Mutating a minibinder against a Slackia DUF3783 protein

A lone tryptophan, set in a loop between a leucine and a proline, marks the binding site on the target, a DUF3783 domain-containing protein from Slackia. A second loop, bearing arginines, forms another part of the site. The binder is a helical minibinder of 76 residues. All structures and outcomes here are computed predictions about the interface, and none is measured.

Target sequence: MAKKSSGAKARNAQKREPMVALYGLDEGTPRGDAVRAVLRDLGIRVRTIAPEHLGNPVGAIAGMPGMRPTRNAFEGQAPRDEFMLVCPMPNALINEMLAVMREANVSIAHKAQVTAHNRLWPMHVLMAEIAKEHAAMTQNAQ

Starting binder sequence: SLEELAEQHQDVSERLGGRNAKANYEVHTIVPGAGGSAKIMRRRVKALAKSLSPEDARLAKKLVELYIAILEADAQ

Co-folded model of the target and the binder:
């Protein structure tokens, strides 16, 4: 099938627009453009996370009600790894997104869903935790 | 409400972060490592607080208690 049946999804999923936020995958780069094209085809909005945003709570980056940007400057070293923050959306759509990204060879290794727990964390803390988990998994063959 | 608790949590985090960015970072790393356990979070923040000024210790402990309250409210 040349096109996805996104019309039926749009008709049924009107409560909130699905969204992800991307770090290290900017418009105008080959990989950033490829990821964004896949997400656009799925009807998933994209926000850009810049290094100056990394002190903000995860929930503020995700645009969640009651969350605001921090007044504190981010002064840490900017991470080098790309990252995808998955804002709340139906699990079926998350699974489809990940499958389509895999088929298109644009999978993003460091990723996390926004949760009631992590929405309060500074973004750089979430990114560091995911990086540690991935590093630990490559070492745990011992 | 969860919104009120989250706002208070952000206020305390900004106050601690403005005073002692390292301490604020360390408090936030307690949370992923505790697996949702209030007992572990309280034990770890108490240990961290021993190396902090009295006001920074107070803020660090308050931050963890707000996070626990949010977890408990969300579980209902």
């Amino acid at each position: 099938m040349a096109k996805k049946s996104s019309g039926a999804k749009a008709r049924n999923a009107q409560k909130r627009e699905p969204m992800v936020a991307l770090y290290g995958l900017d418009e105008g780069t080959p990989r950033g453009d490829a990821v964004r094209a896949v997400l656009r085809d799925l009807g998933i909005r994209v926000r850009t996370i810049a290094p100056e945003h990394l002190g903000n709570p995860v929930g503020a980056i995700a645009g969640m009600p009651g969350m605001r940007p921090t007044r504190n400057a981010f002064e840490g070293q900017a991470p080098r790894d790309e990252f995808m923050l998955v804002c709340p959306m139906p699990n079926a759509l998350i699974n489809e997104m990940l499958a389509v990204m895999r088929e298109a060879n644009v999978s993003i290794a460091h990723k996390a869903q926004v949760t009631a727990h992590n929405r309060l964390w500074p973004m750089h803390v979430l990114m560091a935790e995911i990086a540690k988990e991935h590093a630990a998994m490559t070492q745990n063959a011992q | 409400s969860l919104e009120e608790l989250a706002e208070q949590h952000q206020d305390v985090s900004e106050r601690l972060g403005g005073r002692n960015a390292k301490a604020n970072y360390e408090v936030h790393t307690i949370v992923p490592g505790a697996g949702g356990s209030a007992k572990i979070m309280r034990r770890r923040v108490k240990a961290l607080a021993k190396s902090l000024s009295p006001e920074d210790a107070r803020l660090a402990k308050k931050l963890v208690e707000l996070y626990i309250a949010i977890l408990e409210a969300d579980a209902q």

Each trial mutates the current lead, the best design so far, and is compared with it. The starting binder is the first lead.

Trial 1. In the binder's first helix, E14 forms a salt bridge with target R68, rests against T70, and hydrogen-bonds to the R71 backbone and, through its own backbone, to N72. Is E14Y likely to hurt the interaction?

Result: Yes, it is predicted to hurt badly. The variant has no reliable binding pose. Tyrosine removes the negative charge and adds bulk, and either could be responsible.

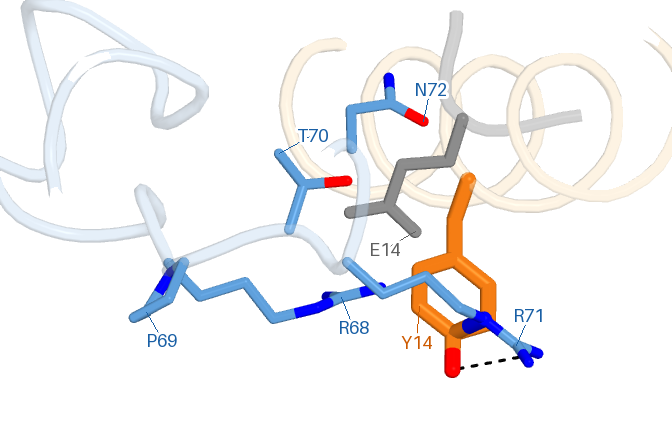
Binder mutation E14Y, with the old side chain in gray, the new one in orange and target residues R68 to N72 in blue. The close-ups each come from a single predicted structure, whose polar contacts are dashed; the discussion ignores those that don't recur across predictions.

Trial 2. E14L puts a hydrophobic leucine in place of the same glutamate, the partner of target R68. Is predicted binding tighter, looser or the same?

Result: Much looser in the prediction, with no dependable placement on the target. A leucine side chain can form neither salt bridges nor hydrogen bonds, which probably suits this polar loop poorly.

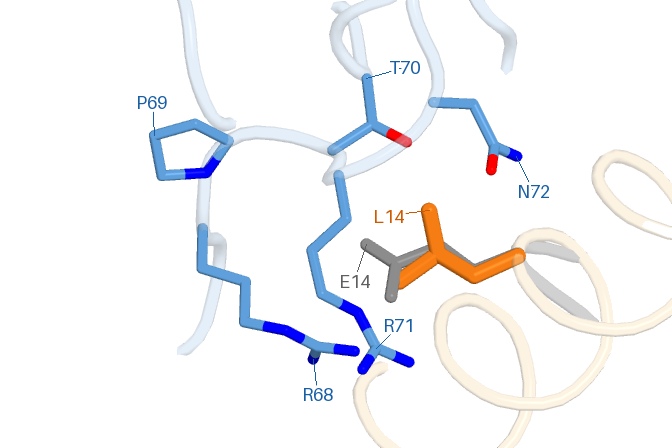
E14L laid onto the earlier design's pose, beside target residues R68 to N72.

Trial 3. E14N offers target R68, T70 and R71 a shorter, neutral amide instead of the glutamate. Is it predicted to improve on the current lead?

Result: No, it is a large predicted step backward, and the pose is uncertain. Polarity alone seems unable to replace the acid.

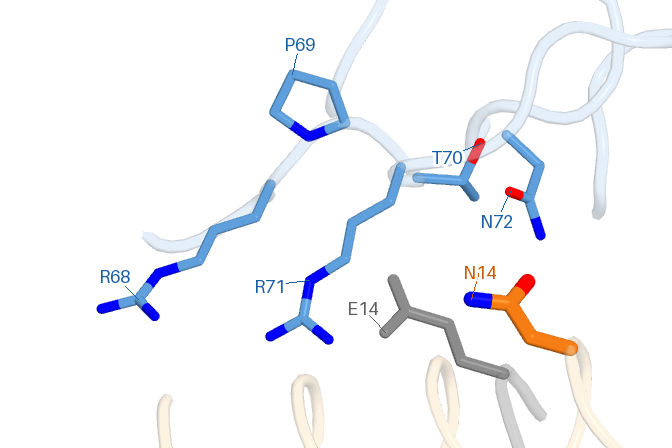
E14N beside target residues R68 to N72.

Trial 4. In the binder's fourth helix, I70 lies against target L120. With I70Y swapped in, does the binder hold on any differently?

Result: Yes, it is predicted to hold on far better. Y70 keeps the contact with target L120, lies along R119 and hydrogen-bonds to it. The likely advantage is reach, since tyrosine carries a polar tip beyond its nonpolar ring. Contacts also shift elsewhere, with binder P32 taking up target V125 as binder Y25 leaves it. I70Y is carried forward in the current lead.

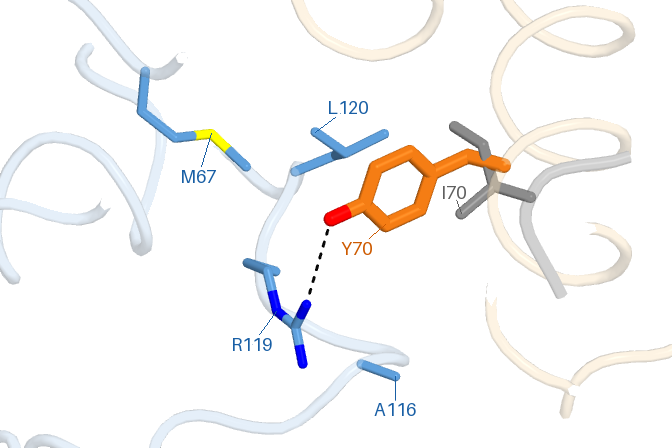
I70Y among target residues M67, A116, R119 and L120.

Trial 5. Binder E14 now pairs with target R68, leans on R71 and hydrogen-bonds to the R71 backbone. Does binding survive E14R intact?

Result: No, predicted binding weakens sharply, and no trustworthy pose emerges. A positive side chain is probably repelled by the target's arginines.

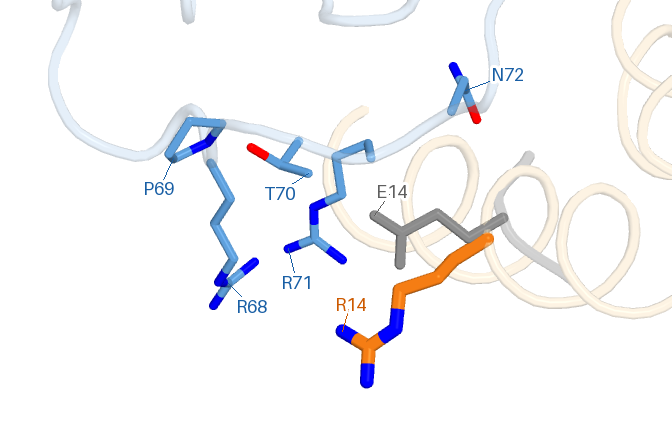
E14R beside target residues R68 to N72.

Trial 6. E14A trims the side chain that meets target R68 and R71 to a methyl group. Is that likely to hurt the interaction?

Result: Yes, the predicted harm is large. A14 makes no consistent contact, and the binder shifts. Binder Y25 gains target V125, A128 and E129, while binder D11 loses its salt bridge to target R68. This suggests that position 14 helps hold the first helix in place.

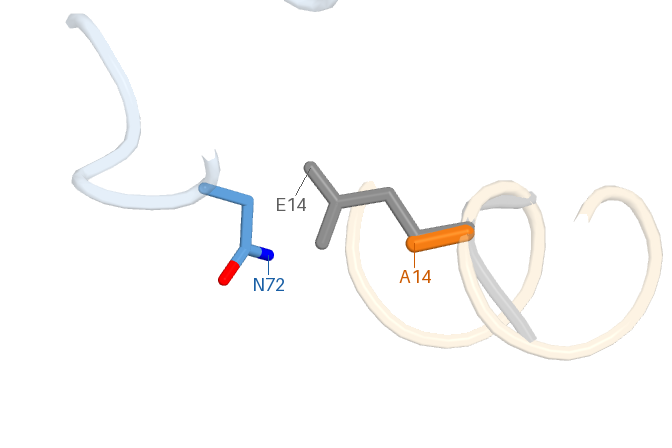
E14A near target N72, with the old binder laid onto the new pose.

Trial 7. E14N again replaces the glutamate facing target R68 and R71, this time in a binder carrying Y70. Should binding be tighter, looser or the same?

Result: Looser, by prediction, though the drop is smaller than before. N14 hydrogen-bonds to target T70 and the R71 backbone but cannot form the salt bridge. Binder Y70 may steady the complex enough to preserve a pose without making up for the missing charge.

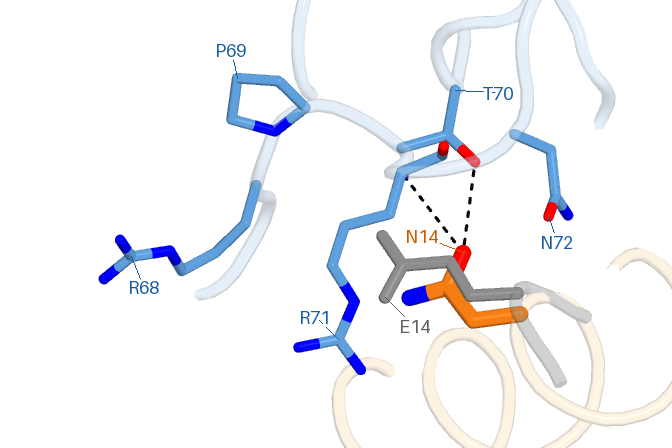
E14N in the binder carrying Y70, beside target residues R68 to N72.

Trial 8. E14L also returns alongside Y70, removing the carboxylate that pairs with target R68. Is this variant expected to improve on the current lead?

Result: No, it is predicted to fall far behind, with no settled pose. Unlike asparagine, leucine has no side-chain hydrogen bonds to offer, which may explain its larger drop.

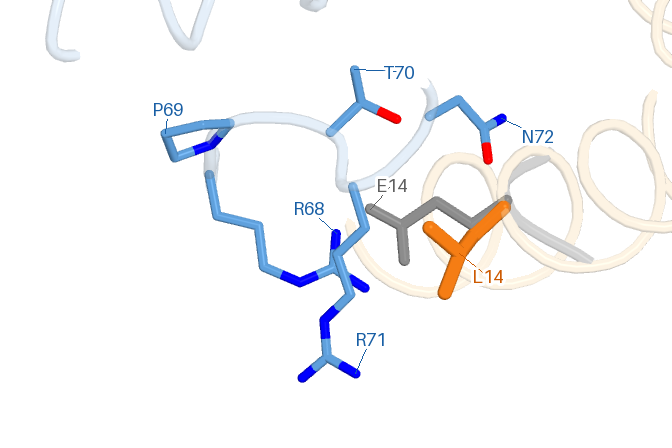
E14L laid onto the pose of the earlier design carrying Y70, with target residues R68 to N72.

Trial 9. Binder Q10, in the first helix, touches target P57 and R68 and hydrogen-bonds to the R68 backbone and side chain. Does Q10F change the binder's hold?

Result: Not really; the modelled hold is about the same. F10 spreads over target P57, R68, P69 and T70. That broader packing may offset the loss of the glutamine's hydrogen bonds and of the salt bridge from binder E14 to target R68. The current lead keeps Q10.

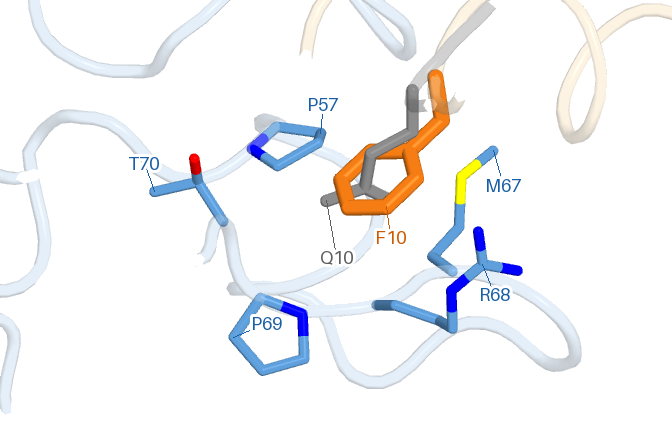
Q10F with target residues P57 and M67 to T70.

Trial 10. E14D shortens the acid that meets target R68 and R71 by one carbon. Does binding come through intact?

Result: Yes, and it is predicted to improve. D14 keeps the salt bridge to target R68 and the contacts with R71. It also nestles against target T70, hydrogen-bonds to it, and bonds to N72 through its own backbone. The shorter side chain seems to fit the loop more closely while preserving the charge. E14D joins I70Y in the current lead.

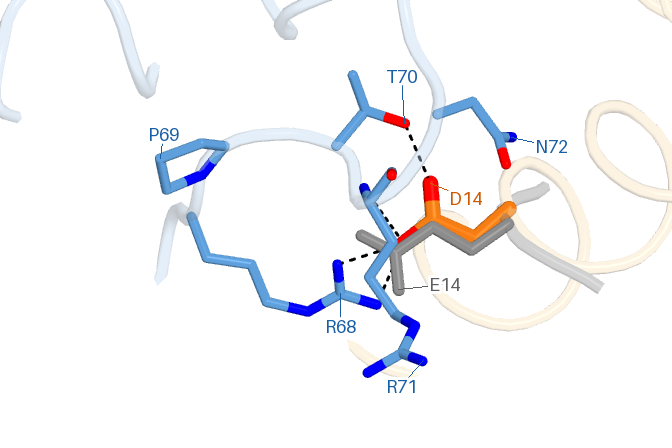
E14D beside target residues R68 to N72.

Trial 11. In the binder's second helix, P32 sits against target W121, V125 and E129. Is P32A likely to hurt the interaction?

Result: No, it is predicted to help. A32 still touches target W121 and E129, binder Y25 regains target V125, and binder V31 loses target W121. These exchanges do not clearly explain the gain. Alanine favors a helix more than proline does, so the benefit may lie in the backbone. P32A is carried forward with I70Y and E14D.

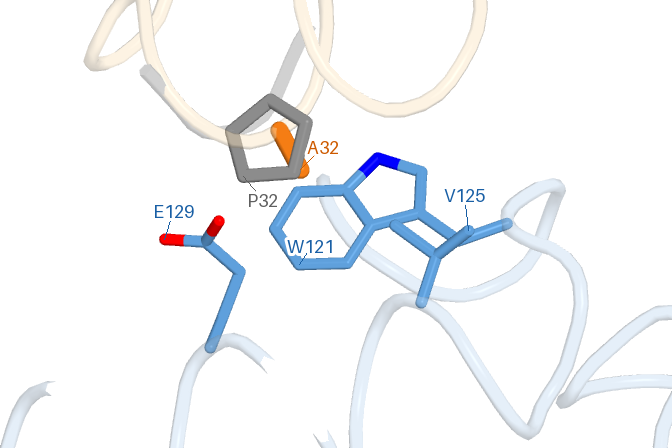
P32A with target residues W121, V125 and E129.

Trial 12. Binder D74, in the fourth helix, forms a salt bridge with target R119. What is the verdict on D74W: tighter, looser or the same?

Result: Predicted binding is about the same. W74 lies against target A116 and R119, while binder Y70 trades its hydrogen bond to R119 for simple packing. The added surface contact may balance the lost polar bonds. D74 stays.

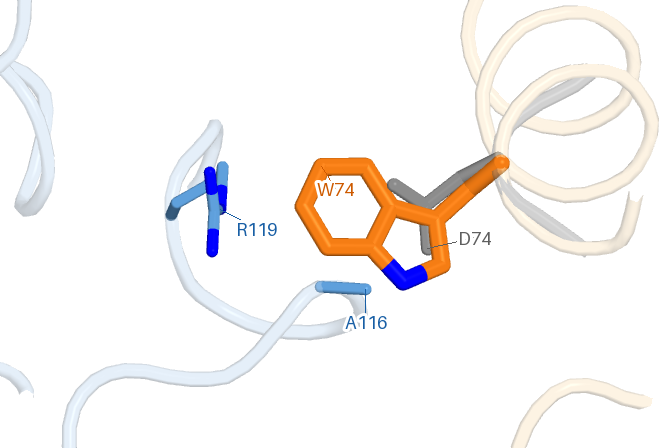
D74W with target residues A116 and R119.

Trial 13. Binder H28, in the second helix, rests on target P122. Is H28F predicted to be an improvement on the current lead?

Result: No, the two are computed to be roughly equal. F28 touches target W121 and V125 as well as P122, and binder V31 regains target W121. The extra contacts bring no clear benefit, so either ring appears adequate. H28 stays.

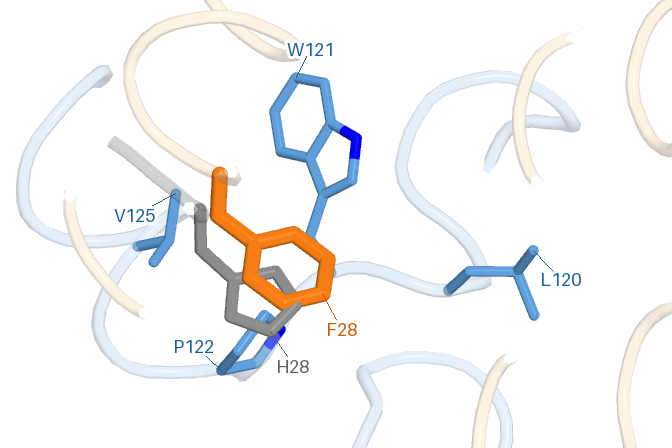
H28F with target residues L120, W121, P122 and V125.

Trial 14. Binder D11, in the first helix, forms salt bridges with target R68 and R71. With D11Q swapped in, does the binder hold on any differently?

Result: Not really; the predicted hold is much as before. Q11 only grazes target R68, but binder E7 picks up a salt bridge to that arginine and may compensate. The mutation is not kept.

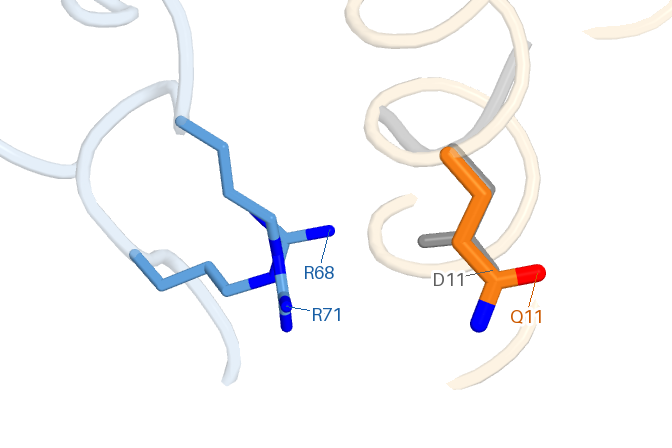
D11Q with target residues R68 and R71.

Trial 15. Binder Q10 lies against target P57 and R68 and hydrogen-bonds to the R68 backbone. Does binding survive Q10D intact?

Result: Yes, predicted binding is essentially intact, although D10 merely brushes target P57, M67, R68 and L120. Together with Q10F, this suggests that the glutamine's particular contacts are dispensable. The current lead is unchanged.

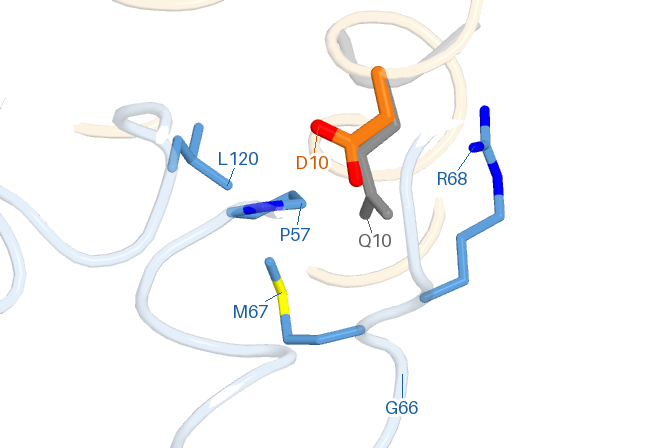
Q10D with target residues P57, G66, M67, R68 and L120.

Trial 16. G36, in a binder loop, only just reaches target H117. Is G36A likely to hurt the interaction?

Result: No, the computed interaction stays about the same. A36 settles against target H117, so there seems to be room for a methyl group but little reward for it. G36 stays.

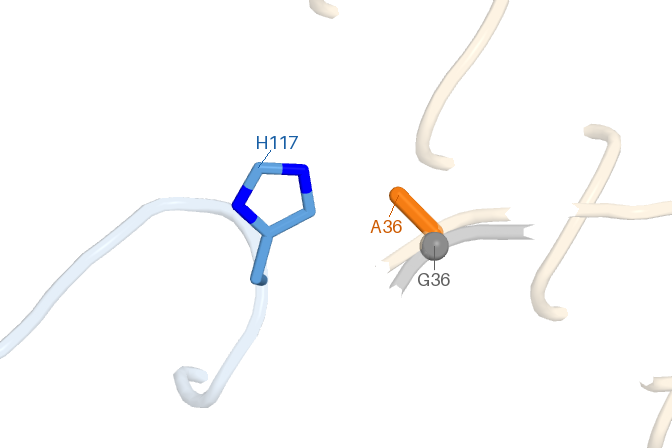
G36A beside target H117.

Trial 17. Binder Y70 hydrogen-bonds to target R119 and touches L120. Y70I restores the starting isoleucine, now alongside D14 and A32. Is binding expected to be tighter, looser or the same?

Result: About the same in the prediction. I70 keeps target L120 but lacks the bond to R119, and binder Y25 moves from target V125 to target F74 and E75. The contacts do not settle why tyrosine mattered so much earlier; perhaps D14 and A32 make the binder less reliant on it. The current lead keeps Y70.

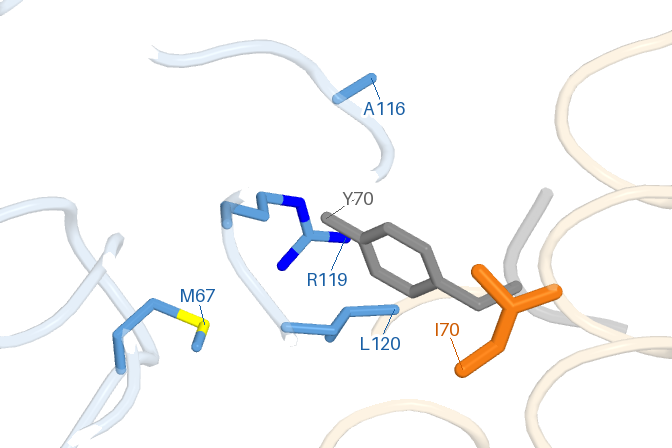
Y70I among target residues M67, A116, R119 and L120.

Trial 18. D74I replaces the binder aspartate that pairs with target R119 with a branched, nonpolar residue. Is it predicted to improve on the current lead?

Result: No, the prediction is roughly equal. I74 touches target A116, and the salt bridge is gone. Binder D11 also loses its pairing with target R71, and binder Y67 its packing against target H117. As with D74W, the charge at position 74 appears optional. The mutation is not kept.

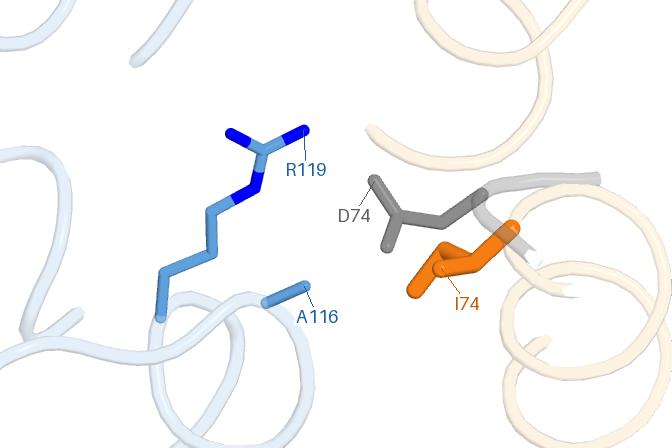
D74I with target residues A116 and R119.

The best design overall carries E14D, P32A and I70Y. It is predicted to bind far better than the starting binder, and its interface is modelled with confidence.

Final binder sequence: SLEELAEQHQDVSDRLGGRNAKANYEVHTIVAGAGGSAKIMRRRVKALAKSLSPEDARLAKKLVELYIAYLEADAQ

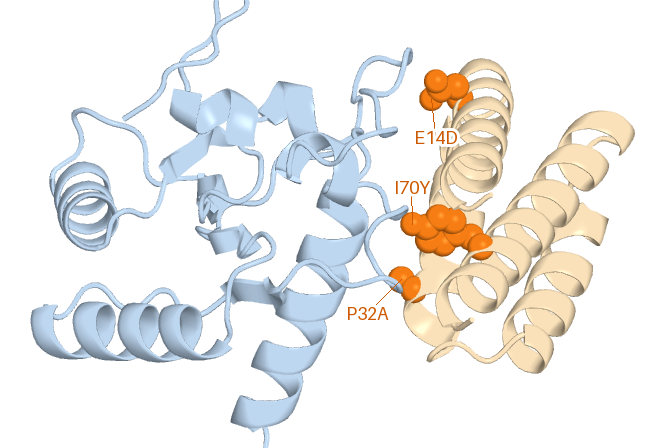
The whole final complex, with the target in pale blue, the binder in pale orange and the side chains changed by E14D, P32A and I70Y as orange spheres.

Above all, the predictions favor an acid at binder position 14, facing the target loop from R68 to N72. Aspartate does best, combining charge with a close hydrogen-bonded fit, and glutamate comes next. The neutral and positive replacements tried there all fare worse and are best avoided.

Around target H117 to L120, the modelled interface rests on binder Y67, Y70 and L71, helped by H9, though only position 70 among these is varied. Tyrosine there has a large predicted advantage in the starting binder, while isoleucine does about as well once D14 and A32 are present. Opposite target W121, the predictions prefer a small, helix-friendly alanine to proline at binder position 32.

Binder positions 10, 11, 28, 36 and 74 tolerate the single mutations tried, and added contacts there bring no clear predicted gain. The favored binder thus keeps a short acid at position 14, alanine at 32 and a side chain at 70 that covers target L120, with tyrosine the safer choice.